# Fitting a helical minibinder to the sheet of proteasome assembly chaperone 3

An exposed β-sheet poses an awkward chemical problem. Most of its backbone hydrogen bonds are already satisfied, so a partner must work largely with side chains. On proteasome assembly chaperone 3 from Zygosaccharomyces, the site mixes greasy groups with tyrosines and serines, whose hydroxyls are costly to bury without a partner.

The target sequence is: MQTKTVSHTIETPLEAVQVLATLPANDSNKTPISITVSGSAGLACYHYAIPYRDDVVGSLMVDNANDAKRDITRQLATLIAKKYHRPCYVAYACANTEDQLLIIRQCIEFLKLHI

The starting minibinder, 74 residues long, is: NEEEEEEEYLKEPFETHLKVLSQLYKNNGISTDQVYKAAKKFIEDIYIYFGAPPSLFEALKETLDKFIKILENQ

Modelled complex:
């Protein structure tokens, strides 16, 4: 299993947020995608998603978050796993609750550049 | 060898899940109890939703037990 690690920094009014992604580096369709969204705060939530047949199976694992952070983490994991047909793991360690759409948009565009 | 391919398909995601949990433990300060609960939930989801055979379920539980011992001995 071959992976590559790439990073991107999102500038927000509250703080700079780093996106760290471990992505497939080979042709294997089994290589997972992992994403950590980090600011200055500790881990708020962690969610996985696994494609299975025409569906996606996933659960929220670590939960010290409000509804917005939970929803964002779940949406990222589920969307990415379904779009790329790979397991996806998302950790959200960011205090930002006001710029989450910006963060989601930049994560999605970032992945498009590297997959 | 469809069952063997399905078993390999599910093992790798679980091992990746454990790797991520190890990083969260070391870097983000989650507890070993949170690691155990998250890993156990993954195994239960596989059993419930994928219909995994008992042999796969037991193999993943053994992997989890070894993983927790490694974390506790660090």
């Amino acid at each position: 299993m071959q992976t590559k690690t790439v990073s991107h920094t999102i500038e927000t009014p509250l703080e700079a947020v780093q996106v760290l992604a471990t992505l497939p580096a080979n042709d294997s369709n089994k290589t997972p995608i992992s994403i950590t969204v980090s600011g200055s705060a500790g881990l708020a939530c962690y969610h996985y998603a696994i494609p299975y047949r025409d569906d996606v199976v996933g659960s929220l694992m670590v939960d010290n978050a409000n509804d917005a952070k939970r929803d964002i983490t779940r949406q990222l994991a589920t969307l990415i796993a379904k779009k790329y047909h790979r397991p996806c793991y998302v950790a959200y360690a960011c205090a930002n609750t006001e710029d989450q759409l910006l963060i989601i948009r930049q994560c999605i565009e970032f992945l498009k550049l590297h997959i | 060898n469809e069952e063997e391919e399905e078993e390999e398909y599910l093992k790798e995601p679980f091992e990746t899940h454990l790797k991520v949990l190890s990083q969260l433990y070391k870097n983000n300060g989650i507890s070993t109890d949170q690691v155990y609960k998250a890993a156990k939930k993954f195994i239960e989801d596989i059993y419930i939703y994928f219909g995994a055979p008992p042999s796969l379920f037991e193999a993943l539980k053994e992997t989890l037990d070894k993983f927790i011992k490694i974390l506790e001995n660090q």

All structures and binding effects described here are predicted by computer, not measured at the bench. Each mutant is made from, and compared with, the parent sequence, meaning the best design so far. Changes always refer to the binder.

## Two helices against the sheet

What does Y9H+E12Q+F42D do? The predicted effect is negative, and no reliable binding mode emerges. In the parent sequence, Tyr9 hydrogen-bonds to the backbone of target Pro51, Glu12 touches target Met1, and Phe42 lies against target Tyr48 and Ile50. A carboxylate plausibly suits that last patch poorly, though any of the changes could be responsible.

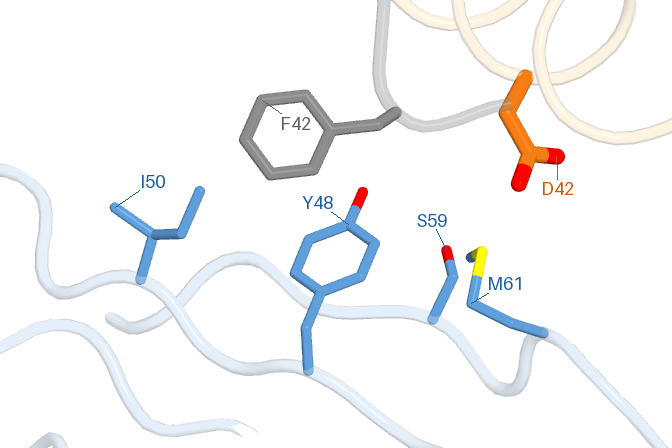
F42D laid onto the parent pose near target Tyr48 and Ile50, with the old side chain gray, the new one orange and target residues blue. Each close-up shows one of several predicted models, with close polar atoms joined by dashes; the text follows the consensus of the predictions, so the two can differ.

How does Y9H+P13R fare? Computed binding goes down. Binder Pro13 normally rests on target Pro87 and makes a backbone hydrogen bond to target Tyr89. Arginine may be too long and charged here, but the mutant's placement is uncertain and it also alters position 9.

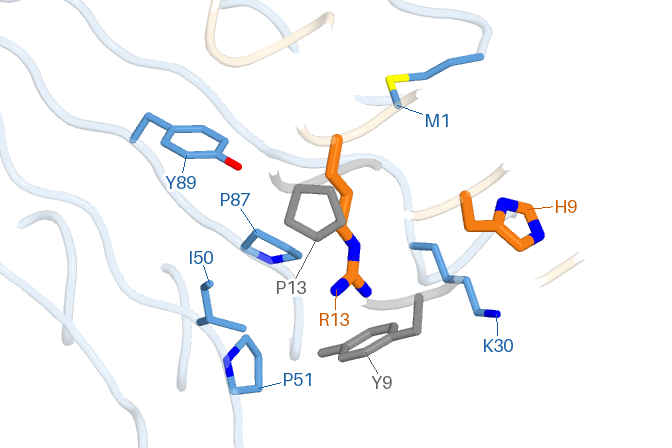
P13R and Y9H beside target Pro51, Pro87 and Tyr89.

What about K41Y alone? It is predicted to be deleterious, leaving no dependable pose. Binder Lys41 lays its flexible chain along target Ser59 and Met61, a fit that a rigid ring may be unable to copy.

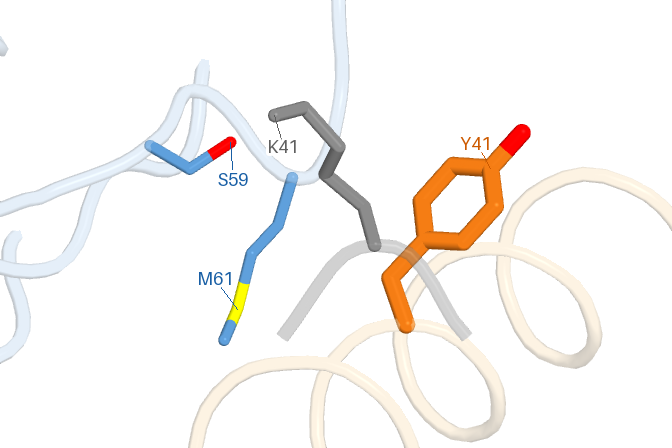
K41Y next to target Ser59 and Met61.

## The connecting loop and the central tyrosines

What happens with N28F+I30L+D45H? The modelled interaction gets much stronger, and this mutant becomes the parent sequence. Where binder Asn28 touched only target Leu43, Phe28 also reaches target Thr36, Gly42 and Ala93. Binder position 30 shifts from target Val62 to Leu43. Binder His45 keeps aspartate's hydrogen bond to target Tyr48 and trades the one to target Ser59 for the backbone of target Gly58. Broader packing probably helps, but the credit cannot be divided.

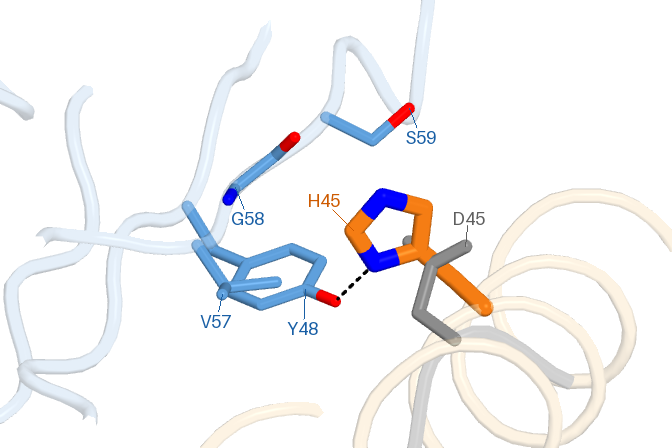
D45H among target Tyr48, Val57, Gly58 and Ser59.

Where does V20I+F42Y+E62K lead? Computed binding falls sharply, with no trustworthy complex. Binder Val20 sits against target Tyr46 and Tyr89, and binder Phe42 against target Tyr48, Ile50 and Met61, so both changes add bulk to the interface. Binder Glu62, on the third helix, has no lasting target contact.

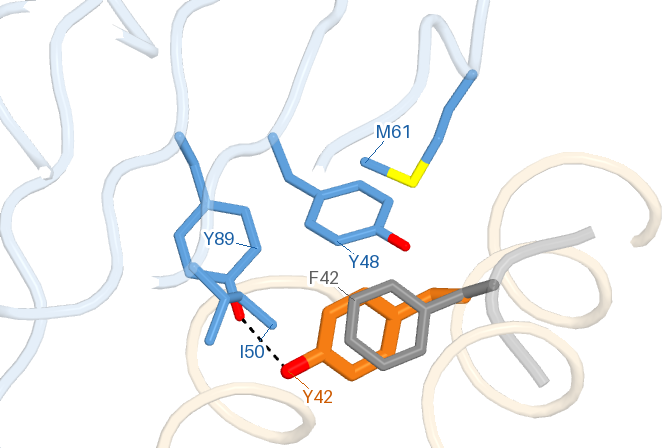
F42Y with target Tyr48, Ile50, Met61 and Tyr89.

And E12F+H45N+Y49N? This mutant is far less likely to bind, by the model, and its position is unresolved. Binder Glu12 only grazes the target, but His45 and Tyr49 cover target Tyr48 and the Val57 to Ser59 stretch. Two small amides may leave that surface poorly covered.

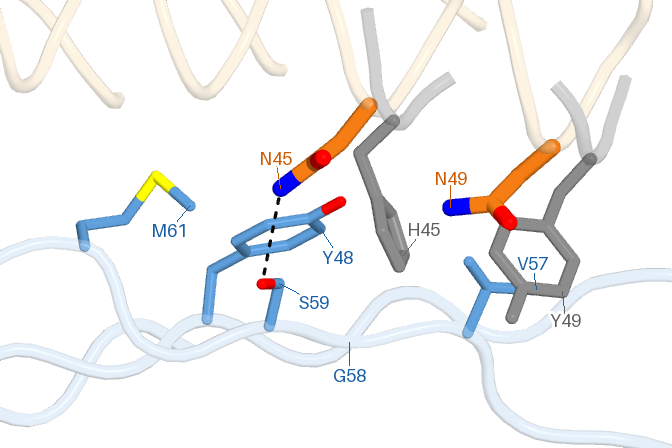
H45N and Y49N facing target Tyr48, Val57 and Ser59.

What comes of E12L+H17T+K41L? The predicted effect is strongly negative, without a settled pose. Binder His17 hydrogen-bonds to target Tyr46, and binder Lys41 to the backbone of target Leu60. Threonine is probably too short for the first bond, and a leucine side chain cannot make the second.

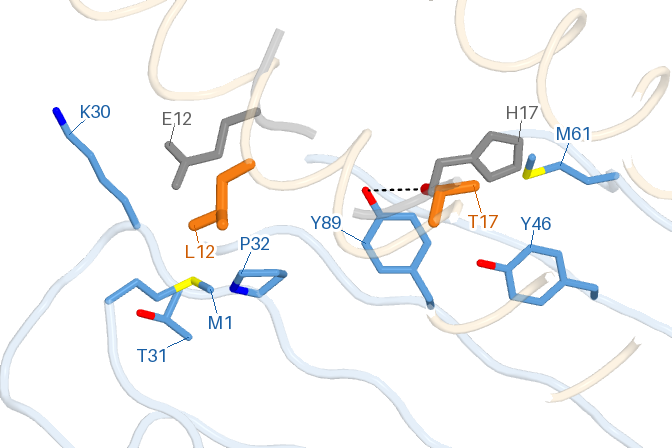
H17T and E12L near target Met1, Lys30, Tyr46 and Met61.

How does V20I+F42Y behave when position 62 is left alone? It is predicted to be highly deleterious too, so that loss does not require E62K. There is no reliable structure to inspect, but an extra methyl, an extra hydroxyl or both may crowd the central packing.

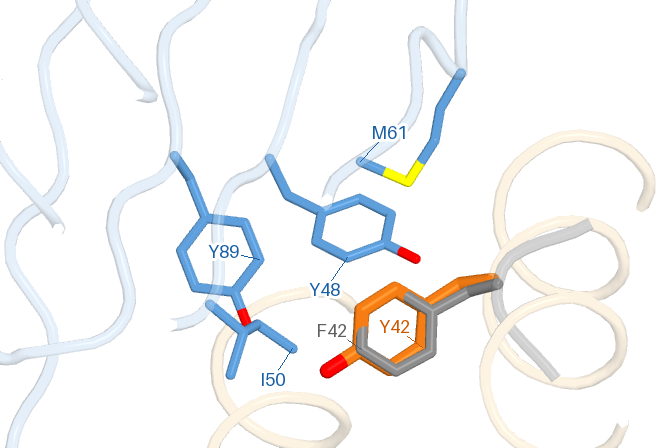
F42Y beside target Tyr48, Ile50, Met61 and Tyr89.

## The third helix and the loop before it

Does F57V make a difference? The modelled interaction gets much weaker, and the binder no longer docks convincingly. Contacts do not explain this, since binder Phe57 has no steady partner on the target. Its ring may support the binder's own fold.

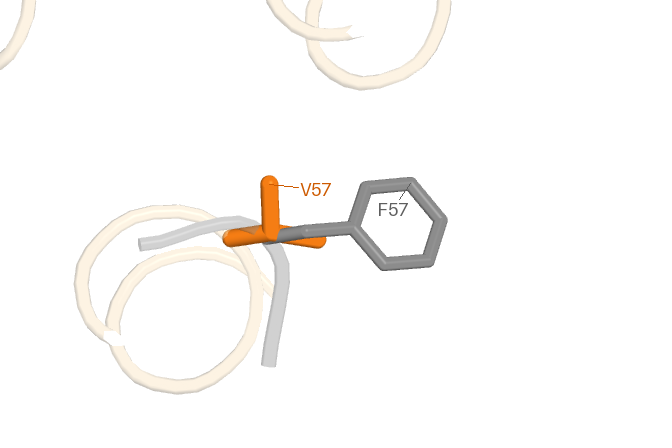
F57V in the binder, with no target residue close enough to draw.

What follows from Y49D+F50I? Computed binding goes down. Binder Ile50 keeps phenylalanine's contacts with target Tyr52 and Val57, whereas binder Asp49 loses tyrosine's hold on target Val57. That lost packing is a plausible cause, despite contacts gained along the first helix.

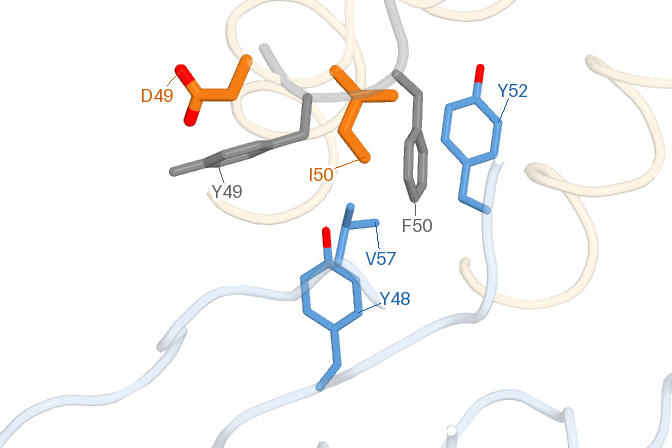
F50I and Y49D near target Tyr48, Tyr52 and Val57, with the old binder laid onto the new pose.

## Along the first helix

What is the effect of E12F+P13L? It is predicted to be beneficial, and both changes join the parent sequence. Binder Phe12 settles onto target Met1 and Pro32, nonpolar partners that suit a ring. Binder Leu13 touches target Pro87 in place of Ile50 and preserves the backbone bond to target Tyr89. Nearby, binder Tyr9 moves its hydrogen bond from the backbone of target Pro51 to that of target Lys30.

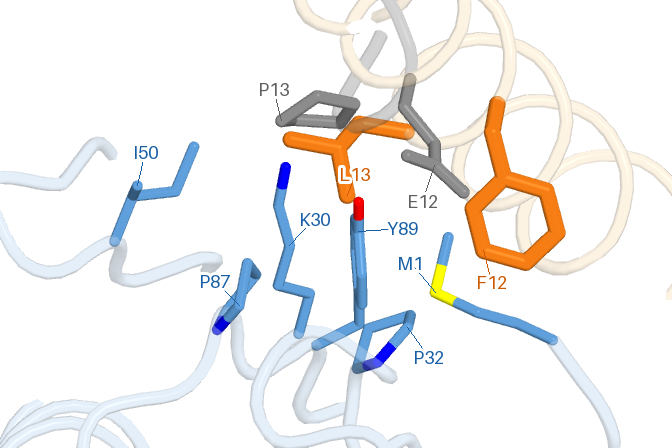
P13L and E12F among target Met1, Pro32, Pro87 and Tyr89.

What if glutamate returns, in F12E+Y49P? The predicted effect is about neutral. Binder Glu12 keeps target Met1 but loses Pro32, and binder Pro49 keeps target Tyr52 but loses Val57. Binder Leu24 and Phe28 shift onto target Ala44 and Ser38, which might compensate.

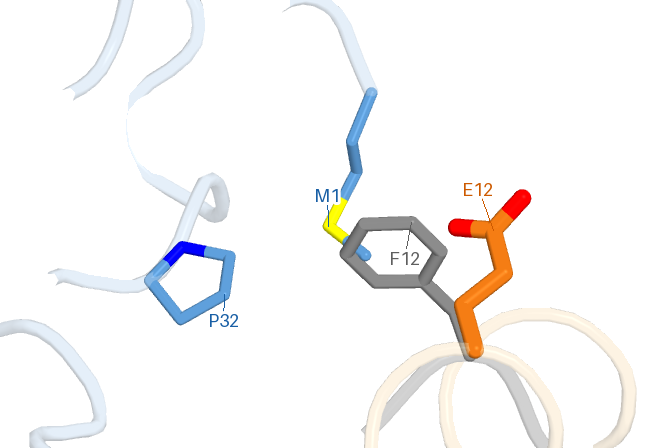
F12E beside target Met1 and Pro32.

How does L13M+A38L turn out? By the model, it is much less likely to bind, and it finds no clear pose. Binder Ala38 lies against target Met61, where leucine may not fit. Methionine could also disturb the contact between binder position 13 and target Pro87.

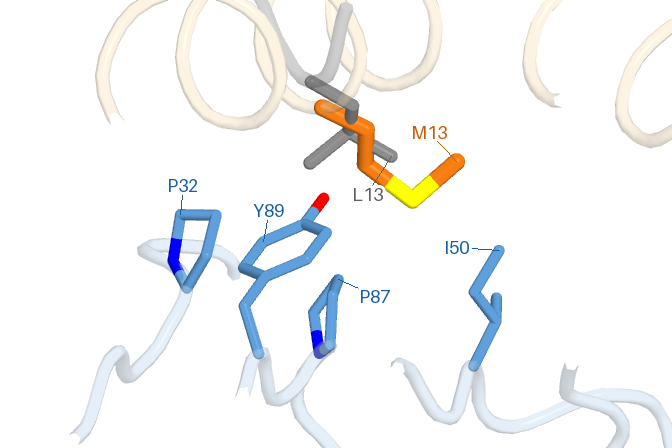
L13M near target Pro32, Ile50, Pro87 and Tyr89.

And F12P by itself? Computed binding drops steeply, leaving the arrangement uncertain. The ring covering target Met1 and Pro32 is gone, but glutamate is tolerated here alongside Y49P. Proline's disruption of helical hydrogen bonding is therefore the likelier problem.

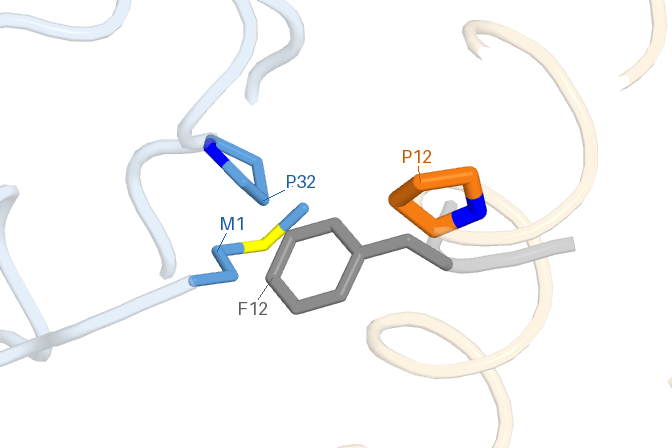
F12P next to target Met1 and Pro32.

What does L24F bring? The predicted effect is strongly negative. The ring touches the same target residues as leucine, Leu43, Tyr46 and Ala91, so local contacts explain little. Binder Tyr9 loses target Met1 while binder Phe42 gains target Ile50, hinting that the added bulk shifts the binder.

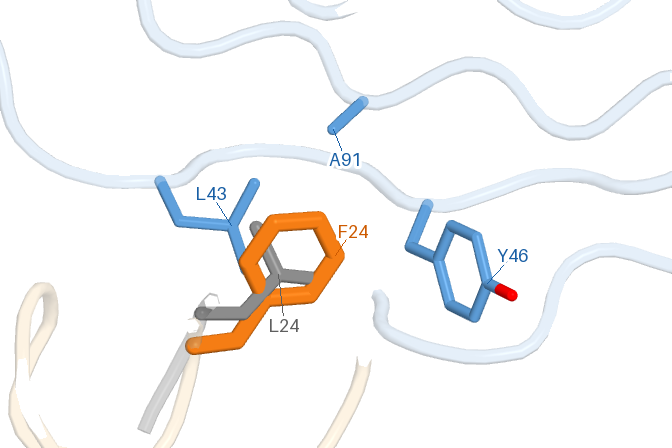
L24F against target Leu43, Tyr46 and Ala91.

## The second helix from end to end

What happens with F12E+Q34E? The modelled interaction becomes far weaker. Binder Gln34 hydrogen-bonds to target Asn64, which glutamate merely brushes. Binder position 12 loses target Pro32, and binder Tyr9 loses target Met1 and its bond to target Lys30. The neutral result for F12E+Y49P casts suspicion on Q34E without isolating it.

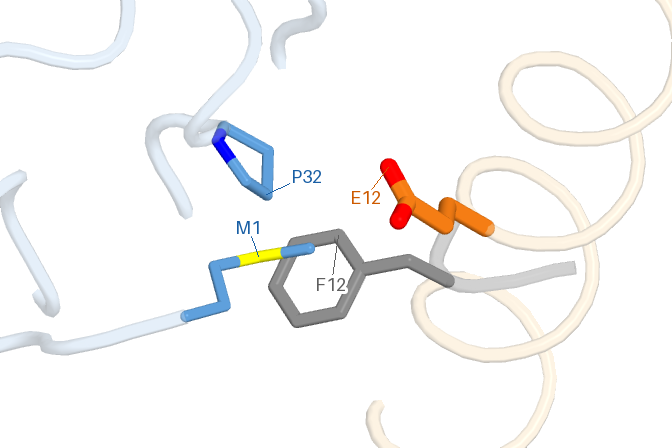
F12E with target Met1 and Pro32.

How about L21M+Q34F+Y49L? This combination is predicted to be highly deleterious. Binder Met21 still meets target Tyr46, and binder Leu49 retains target Tyr52 and Val57, adding a backbone bond to the former. Binder Phe34, however, exchanges the bond to target Asn64 for contact with target Val62, which binder Leu30 loses. That exchange may be costly, as may a loosened grip by binder Tyr9.

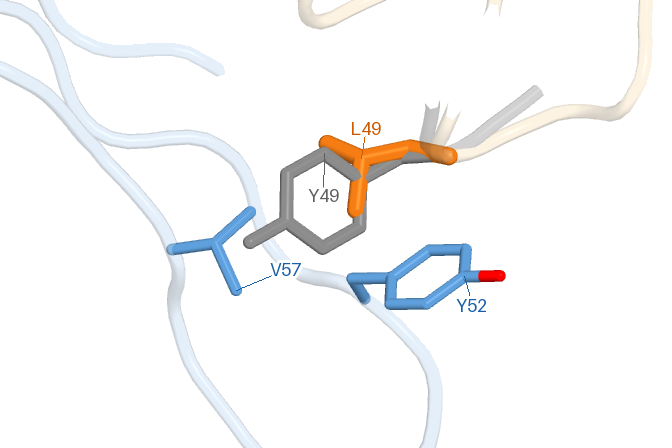
Y49L beside target Tyr52 and Val57.

Where does A38I+Y49F land? Computed binding goes far down. Binder Phe49 keeps tyrosine's partners, while binder Ile38 reaches beyond target Met61 to Tyr46 and Val62. The binder's Leu30 and Tyr9 again lose contacts. As with A38L, a larger side chain may wedge the surfaces apart, although neither change is tested alone.

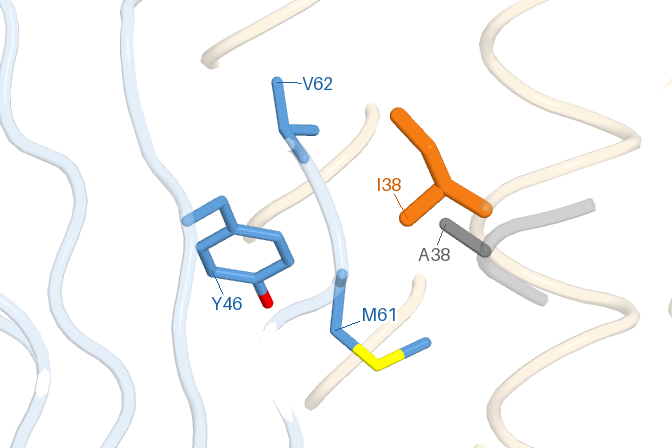
A38I among target Tyr46, Met61 and Val62.

What does F50Q do, just past this helix? The predicted effect is strongly positive, and the change is kept. Binder Gln50 touches target Ile50 as phenylalanine did, and adds a hydrogen bond to target Tyr48, plausibly satisfying its hydroxyl. Elsewhere, binder Glu6 gains a salt bridge to target Lys30, and binder Leu24 and Phe28 leave target Leu43 for Ala44 and Ser38.

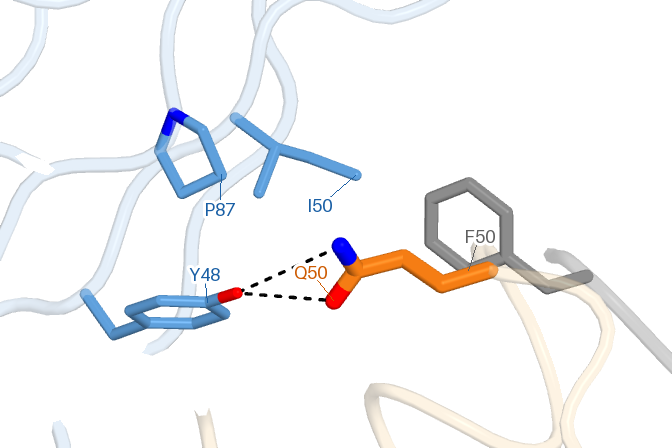
F50Q near target Tyr48, Ile50 and Pro87.

## The interface as a whole

The best design carries E12F+P13L+N28F+I30L+D45H+F50Q. Its predicted binding is far stronger than the starting design's, and its interface is modelled with confidence.

Its sequence is: NEEEEEEEYLKFLFETHLKVLSQLYKNFGLSTDQVYKAAKKFIEHIYIYQGAPPSLFEALKETLDKFIKILENQ

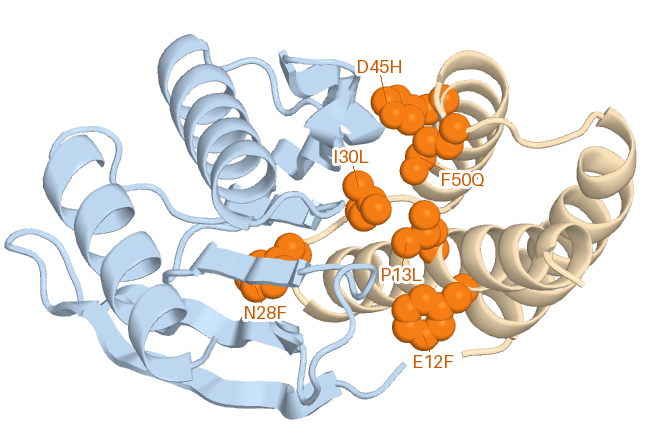
The whole final complex, with the target pale blue, the binder pale orange and side chains that differ from the start as orange spheres.

The predictions favor a closely fitted nonpolar center. Binder Val20, Leu24, Ala38 and Phe42 cover the surface around target Tyr46, Tyr48, Met61 and Tyr89. Larger hydrophobic groups find room at the edges, with binder Phe28 near target Ala93 and binder Phe12 and Leu13 near target Pro32, though each arrives with other changes.

Around that center, the favored polar side chains have specific partners: binder His17 with target Tyr46, binder Lys41 with the backbone of target Leu60, and binder His45 with target Ser59. The clearest single gain comes from binder Gln50, which pairs with target Tyr48.

The predictions argue against phenylalanine at binder position 24, tyrosine at 41, proline at 12 and valine at 57. Less directly, they discourage enlarging binder positions 20, 38 and 42, placing aspartate at 42 or 49, or replacing Gln34. Overall they favor snug packing without extra central bulk, and hydrogen-bond partners for the target's central tyrosines.